Antibody substitutions at a helical surface of NapD

The starting design is an antibody Fv that sits on a largely helical surface of NapD from Planctomycetota, mainly through its heavy-chain loops. All structures and binding effects here come from computation, not experiment.

Target: MPTSGLVITFESEISDRDELLRLLRADPMITVGVVQDNKCAIVLESDSKQQDREYWEWIRSLAGVADLQVAFIGFEEGPESEPPA

Starting design: VH: EVQLQESGPSLVKPSQTLSLTCSVTGDKVSNYFWSWIRKFPGNKLEYMGYITPRGIAAYHPSLKSRISITRDTSKNQHYLQLSSVTTEDTATYYCANLFLGYWGEGTLVTVSA VL: DIVLTQSPATLSVTPGDSVSLSCRASQSISNSLHWYQQKSHESPRLLIKYANKRLSGIPSRFSGSGSGTDFTLSINSVETEDFGMYFCQQGPLTSSTFGGGTKLEIK

Modelled complex:
Amino acid sequence: MPTSGLVITFESEISDRDELLRLLRADPMITVGVVQDNKCAIVLESDSKQQDREYWEWIRSLAGVADLQVAFIGFEEGPESEPPA
Amino acid sequence: EVQLQESGPSLVKPSQTLSLTCSVTGDKVSNYFWSWIRKFPGNKLEYMGYITPRGIAAYHPSLKSRISITRDTSKNQHYLQLSSVTTEDTATYYCANLFLGYWGEGTLVTVSA
Amino acid sequence: DIVLTQSPATLSVTPGDSVSLSCRASQSISNSLHWYQQKSHESPRLLIKYANKRLSGIPSRFSGSGSGTDFTLSINSVETEDFGMYFCQQGPLTSSTFGGGTKLEIK
Repeated sequence: MPTSGLVITFESEISDRDELLRLLRADPMITVGVVQDNKCAIVLESDSKQQDREYWEWIRSLAGVADLQVAFIGFEEGPESEPPA
Repeated sequence: EVQLQESGPSLVKPSQTLSLTCSVTGDKVSNYFWSWIRKFPGNKLEYMGYITPRGIAAYHPSLKSRISITRDTSKNQHYLQLSSVTTEDTATYYCANLFLGYWGEGTLVTVSA
Repeated sequence: DIVLTQSPATLSVTPGDSVSLSCRASQSISNSLHWYQQKSHESPRLLIKYANKRLSGIPSRFSGSGSGTDFTLSINSVETEDFGMYFCQQGPLTSSTFGGGTKLEIK
């Protein structure tokens, strides 16, 4: 099962952040870290690479998300692992 | 290979609830995001809403008061309900995974007295 | 809300012609634009994701370009199976919208 470490950068609007965090916390595949400055680390544990990609696009689409950065992908280690071009 | 099939009534009377089923074969319904899209006469496509792999639904704001998207993992199906329909809801309804480009065949629903 | 405007509404061509279909967004959507083909009596078929990434199995005569607000689907040397409707779609999921479509028809 893939594991992704993701970093959310929030938009500056505070009211959107609370609803966003509630939505993310409602999903058992997502573990939400604490908010520091305008960023929040999350861990996504999904059922497949395809489900990871759908979740990444979904999170990017949510109101209050300015950016989503993939910090690591846990189980894809190997000689083919490399930084995105 | 994942395949999608819409089913439900082709004729619904105004003020009734439109109920459609999307049957998923080839993989589990819980493995994907699923969307509902409709095509009006005149070829206008409208995005209606989605359901997540964990069963959390979200809806287009214009439909939010009338729409429900749900699923049954034991039947490997997901569902659209649209209440208080009018003739303006006449359309071909599709279930889809928009990320992979998987679409059902579509089902025409006519709302008529 | 984002509005996608497709032009022209109808494009009449002879097989072998090269054509360009336009989609313009009402505000910047970066590269979050996708192209579909829908032939008569068929479901939409995804051709291009993220402005220019052609899906596996899509003929190389299809290509996409653009970013921001102005996007183009190009078909180099149209074939008879290419006639039909073409739609652009803006992602992401929660704000997804579709353009009004361009009909590609035989002259």

Numbering is sequential along each chain, and residues without a heavy-chain or light-chain label belong to the target. Heavy-chain Phe33 lies against Glu54, Tyr55 and Trp58, while heavy-chain Tyr50 packs against Trp58 and hydrogen-bonds to it. Heavy-chain Asn97 and light-chain Tyr50 hydrogen-bond to Glu54 and Glu57, respectively. This design is the first running best.

1. What follows from heavy-chain p.Tyr50Phe + light-chain p.Pro92Ser? Computed binding goes down, and no reliable pose emerges. Phenylalanine lacks the hydroxyl that probably bonds to Trp58, while serine replaces the rigid ring resting on Ser61. Either could be responsible.

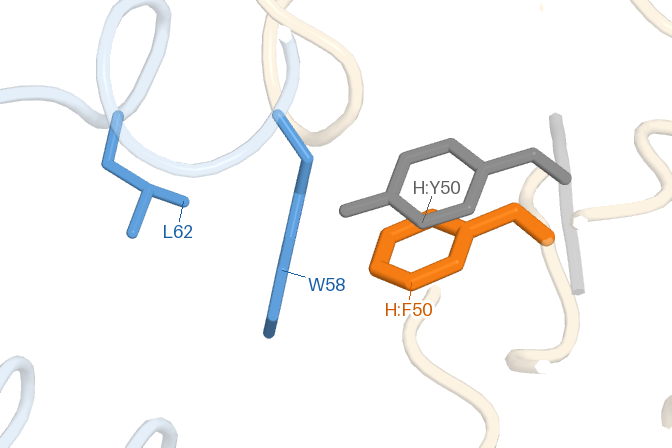
Heavy-chain p.Tyr50Phe near target Trp58 and Leu62, with the old side chain gray, the new one orange and target residues blue. Only one of the repeated predictions is pictured each time, with dashes for its possible hydrogen bonds; the description keeps to bonds found in a majority of the models.

2. How does light-chain p.Pro92Lys fare alone? It comes out far ahead in the prediction and becomes the running best. This CDR-L3 position keeps its Ser61 contact and adds hydrogen bonds to the backbone of Arg60, Leu62 and Val65. Lysine's long, positive side chain plausibly suits the carbonyls exposed where a helix ends. Light-chain Leu93 also gains a backbone-to-backbone bond with Ser61.

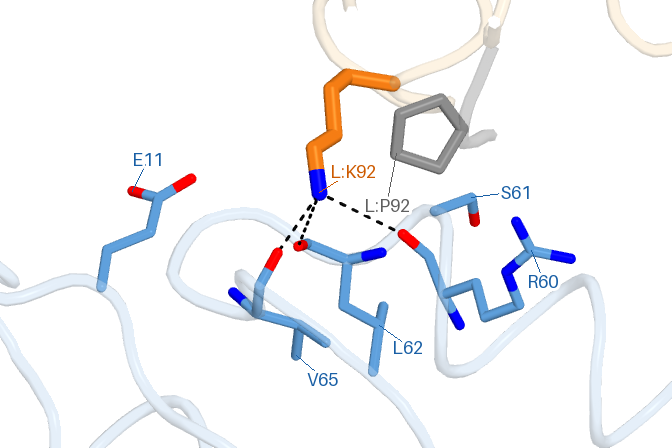
Light-chain p.Pro92Lys with target Glu11, Arg60, Ser61, Leu62 and Val65, the earlier binder overlaid on this design's pose.

3. What about light-chain p.Thr94Arg, in the same loop? The design ranks lower. Threonine has no lasting contact, whereas arginine forms a salt bridge with Glu19. However, heavy-chain Asn31 loses its bond to Gln51, and heavy-chain Leu100 leaves Gln50 and Glu54. Those losses may outweigh the new charge pair.

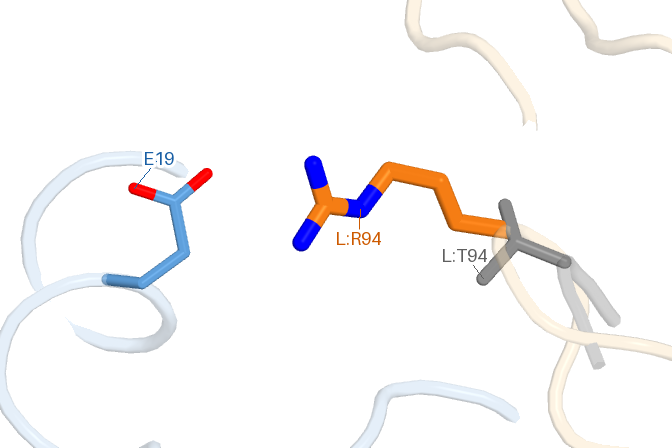
Light-chain p.Thr94Arg with target Glu19.

4. What does heavy-chain p.Ile56His + p.Phe99His do? Predicted binding is greatly reduced, with no dependable pose. In the running best, heavy-chain Ile56 covers Ala26 and Asp27, and heavy-chain Phe99 covers Glu54, Glu57 and Trp58. Polar histidine may replace this hydrophobic packing poorly at either site.

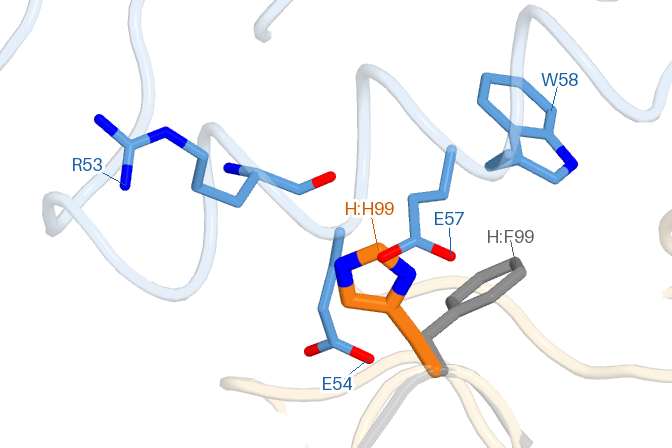
Heavy-chain p.Phe99His, overlaid on the earlier pose, with target Arg53, Glu54, Glu57 and Trp58.

5. Where does heavy-chain p.Tyr32Arg + light-chain p.Asn31Lys rank? It is about level with the running best, which stays. Where tyrosine only grazes Glu54, arginine packs against it, forms a salt bridge and hydrogen-bonds to Gln50. Heavy-chain Leu100 loses those same partners, suggesting an even trade. Light-chain position 31 makes no stable contact either way.

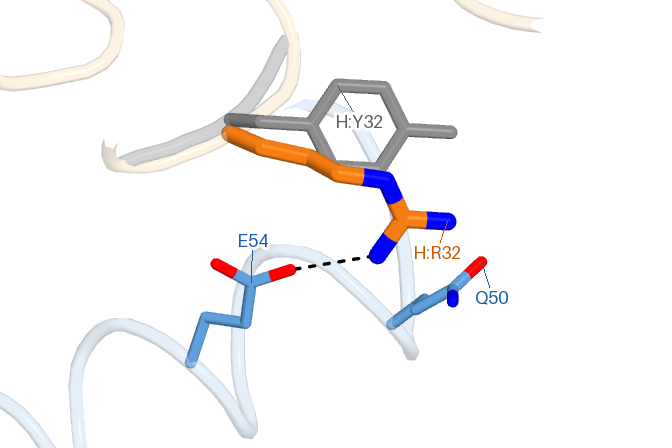
Heavy-chain p.Tyr32Arg with target Gln50 and Glu54.

6. What is the effect of heavy-chain p.Tyr32Trp + p.Tyr50Trp? The pair is predicted to weaken binding sharply, and the pose is uncertain. Larger rings replace both the light touch on Glu54 and the hydrogen-bonding tyrosine against Trp58. Crowding or loss of the hydroxyl could explain this.

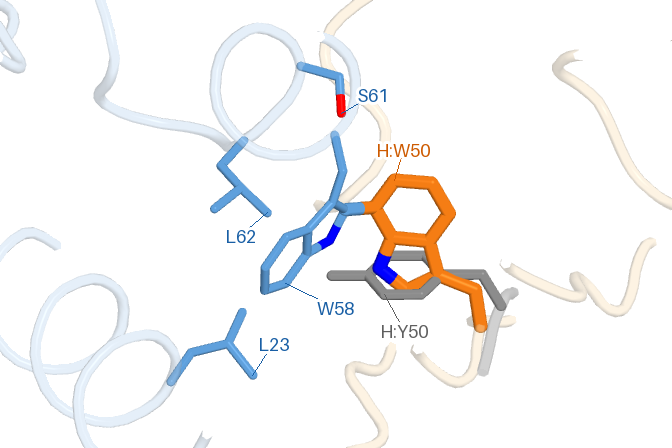
Heavy-chain p.Tyr50Trp with target Leu23, Trp58, Ser61 and Leu62.

7. How does heavy-chain p.Ala58Glu + light-chain p.Ser32Asn compare? Computed binding goes up, and both substitutions are carried forward. Neither original residue holds a steady contact. Now glutamate packs against Leu23, despite the like charge of nearby Glu19, and asparagine brushes Arg60. The extra reach may help, though neither substitution is tested alone.

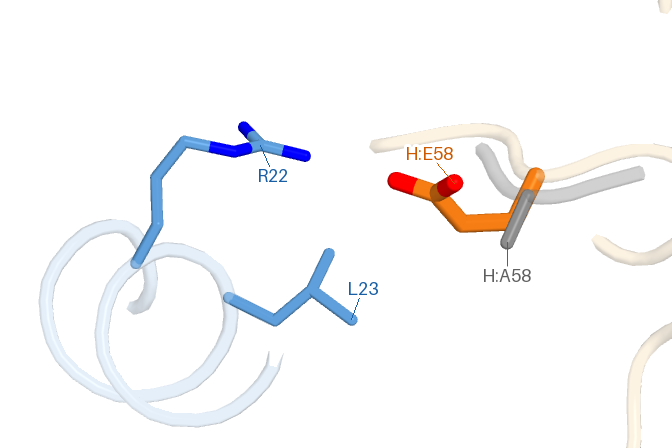
Heavy-chain p.Ala58Glu with target Arg22 and Leu23.

8. What happens with heavy-chain p.Phe33Ser + p.Tyr50His? The design ranks far lower and cannot be placed with confidence. Serine removes the ring spanning Glu54, Tyr55 and Trp58, and histidine shortens the other aromatic partner of Trp58. Together they probably leave this patch poorly covered.

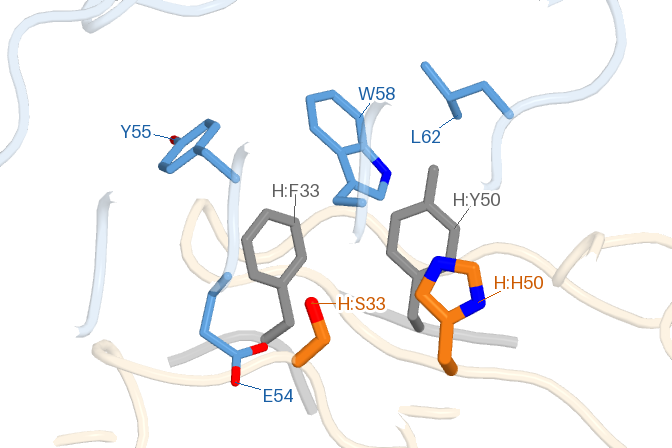
Heavy-chain p.Phe33Ser + p.Tyr50His with target Glu54, Tyr55, Trp58 and Leu62.

9. And heavy-chain p.Phe33Leu + p.Tyr50Phe, at the same positions? This pair comes out far behind in the prediction, again without a trustworthy pose. Both residues are hydrophobic, but leucine has no flat ring and phenylalanine no hydroxyl. The surface around Trp58 seems to need shape or hydrogen bonding as well.

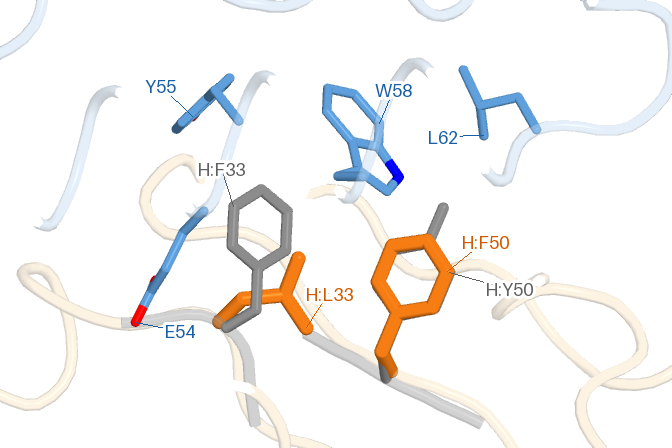
Heavy-chain p.Phe33Leu + p.Tyr50Phe with target Glu54, Tyr55, Trp58 and Leu62.

10. What comes of heavy-chain p.Glu58Gly + light-chain p.Leu93Trp? Predicted binding is reduced. Glycine gives up the Leu23 contact, while tryptophan reaches Trp58 and stays against Ser61 but loses leucine's backbone bond there. The pose shifts, and heavy-chain Phe33 loses its backbone bond to Glu54. The new contacts elsewhere apparently do not compensate.

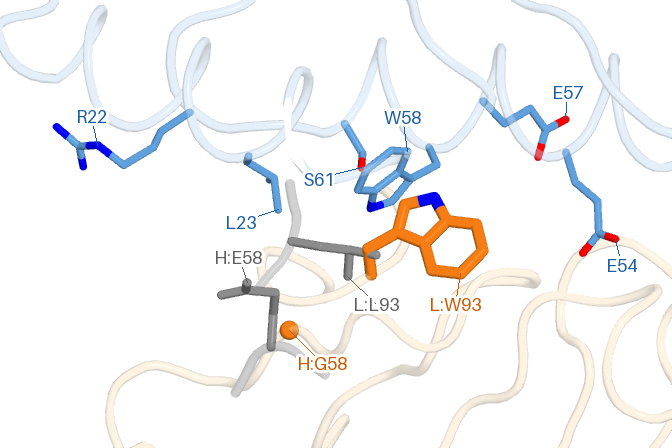
Light-chain p.Leu93Trp + heavy-chain p.Glu58Gly with target Arg22, Leu23, Glu54, Glu57, Trp58 and Ser61.

11. How does heavy-chain p.Tyr32Ile + p.Pro53Arg perform? Computed binding goes down steeply, leaving the pose unresolved. Isoleucine replaces a ring that by now packs against Glu54. Arginine replaces the compact proline against Gln51 and Tyr55, where a long, charged side chain may not fit.

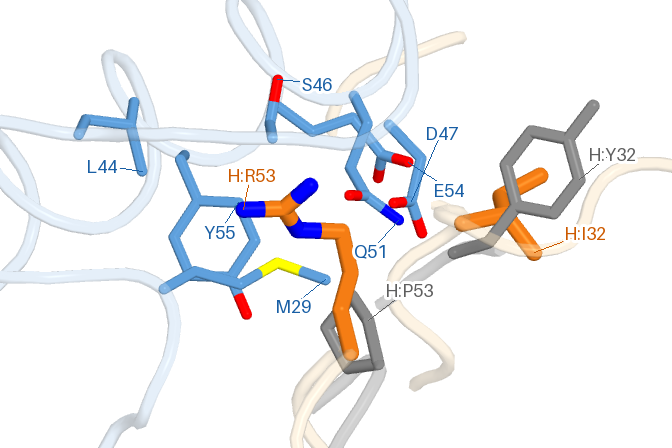
Heavy-chain p.Pro53Arg + p.Tyr32Ile, overlaid on the earlier pose, with target residues including Gln51, Glu54 and Tyr55.

12. What results from heavy-chain p.Ile56Val + light-chain p.Leu93Asp? The design ranks much lower. The shorter valine loses Ala26. Aspartate keeps the backbone bond and packing with Ser61 and adds Leu62, but neighboring light-chain Lys92 loses its bond to Arg60. A negative charge beside this helix end may be costly, though the contacts alone do not explain so large a drop.

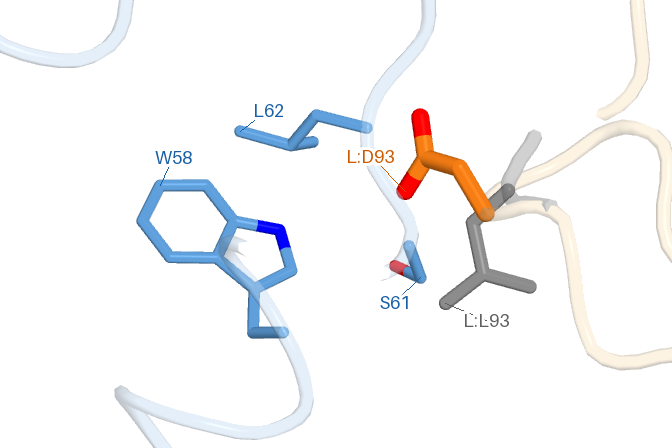
Light-chain p.Leu93Asp with target Trp58, Ser61 and Leu62.

13. How does heavy-chain p.Phe33Asn + light-chain p.Leu93Ser turn out? It is predicted to weaken binding greatly, and no convincing pose is found. Smaller polar residues replace the ring over Tyr55 and Trp58 and the leucine against Ser61. Lost hydrophobic packing is a plausible cause at either position.

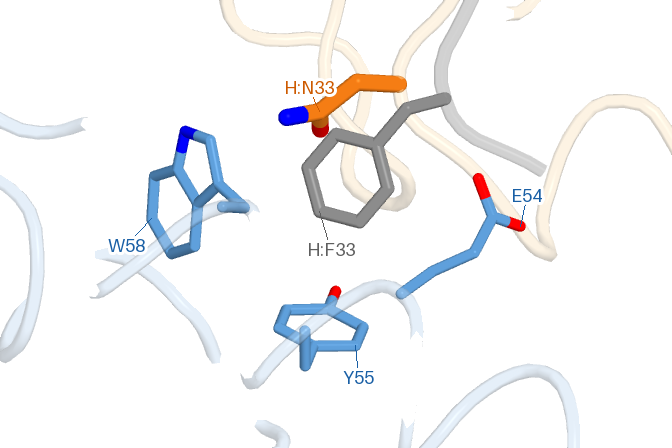
Heavy-chain p.Phe33Asn, overlaid on the earlier pose, with target Glu54, Tyr55 and Trp58.

14. What does heavy-chain p.Ser30Leu + p.Pro53Asp bring? The pair comes out far behind in the prediction, and its placement is uncertain. Leucine adds bulk where serine just skims Gln51. Aspartate, like arginine earlier, replaces proline against Gln51 and Tyr55, hinting that the ring's shape matters more than either charge.

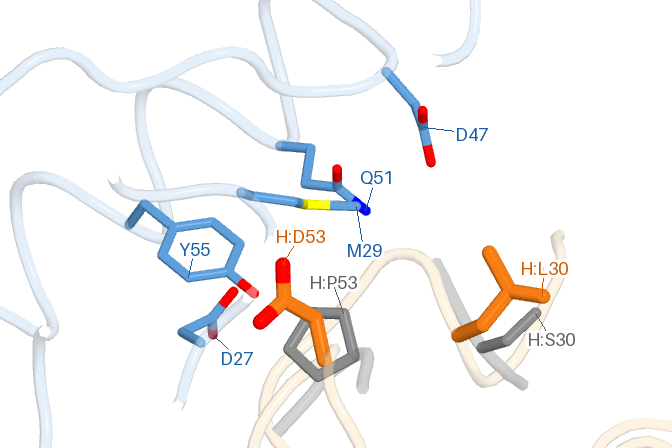
Heavy-chain p.Pro53Asp + p.Ser30Leu, overlaid on the earlier pose, with target Asp27, Met29, Asp47, Gln51 and Tyr55.

15. What about heavy-chain p.Ser30Lys + p.Leu100Val? Predicted binding is essentially unchanged, so the running best stays. Lysine makes a backbone hydrogen bond to Gln51 as heavy-chain Asn31 loses its own. Valine loosens leucine's packing on Gln50 and Glu54, while heavy-chain Tyr32 gains Gln50. These exchanges seem to cancel.

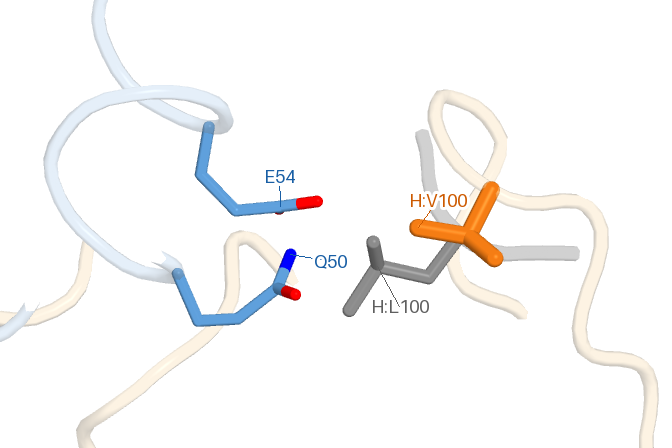
Heavy-chain p.Leu100Val with target Gln50 and Glu54.

16. How does heavy-chain p.Arg54Ser + p.Leu100Lys fare? Predicted binding is improved, and both substitutions are kept. Arginine lies against Pro28 and Met29; serine keeps Pro28 and hydrogen-bonds to Asp27 and Tyr55, which a short hydroxyl seems well placed to reach. Lysine only grazes Gln50 and Glu54, leucine's packing partners, while heavy-chain Asn31 now bonds to Ser48. Serine's bonds are an attractive explanation, but the pairing leaves the credit unassigned.

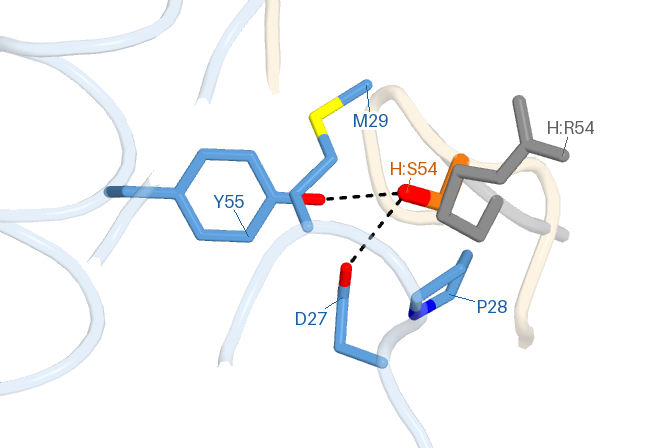
Heavy-chain p.Arg54Ser with target Asp27, Pro28, Met29 and Tyr55.

The overall best carries heavy-chain p.Arg54Ser + p.Ala58Glu + p.Leu100Lys and light-chain p.Ser32Asn + p.Pro92Lys. It ranks far higher than the start, with a confidently predicted interface. Here heavy-chain Glu58 forms a salt bridge with Arg22, and light-chain Lys92 pairs with Glu11 and rests on Ala63.

Final design: VH: EVQLQESGPSLVKPSQTLSLTCSVTGDKVSNYFWSWIRKFPGNKLEYMGYITPSGIAEYHPSLKSRISITRDTSKNQHYLQLSSVTTEDTATYYCANLFKGYWGEGTLVTVSA VL: DIVLTQSPATLSVTPGDSVSLSCRASQSISNNLHWYQQKSHESPRLLIKYANKRLSGIPSRFSGSGSGTDFTLSINSVETEDFGMYFCQQGKLTSSTFGGGTKLEIK

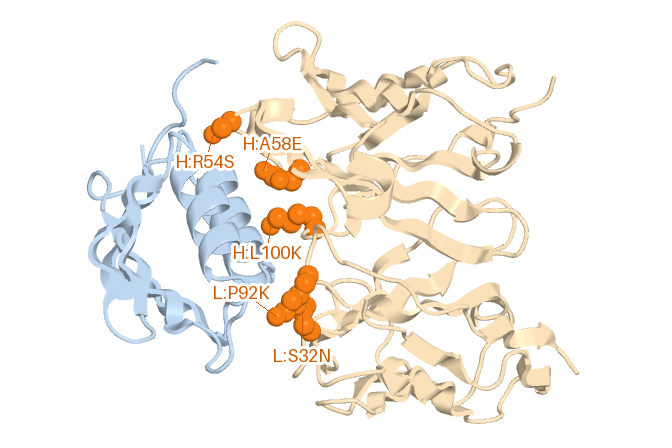
The whole final complex, with the target pale blue, the binder pale orange and side chains that differ from the start as orange spheres.

What does this target want? The predictions favor aromatic heavy-chain Phe33, Tyr50 and Phe99 around Trp58, compact heavy-chain Pro53 against Gln51 and Tyr55, and hydrophobic heavy-chain Ile56 and light-chain Leu93 on the flanks, although these positions are only ever changed in pairs. Heavy-chain Asn97 and light-chain Tyr50 supply hydrogen bonds to Glu54 and Glu57.

The clearest predicted gain is lysine at light-chain 92, near the helix end and Glu11. More tentatively, the predictions favor a small hydroxyl at heavy-chain 54 and a longer side chain at heavy-chain 58 that reaches Leu23 and Arg22. They disfavor shrinking or enlarging the aromatic core, putting a charge at heavy-chain 53 or an acid at light-chain 93, and adding salt bridges at the expense of existing contacts.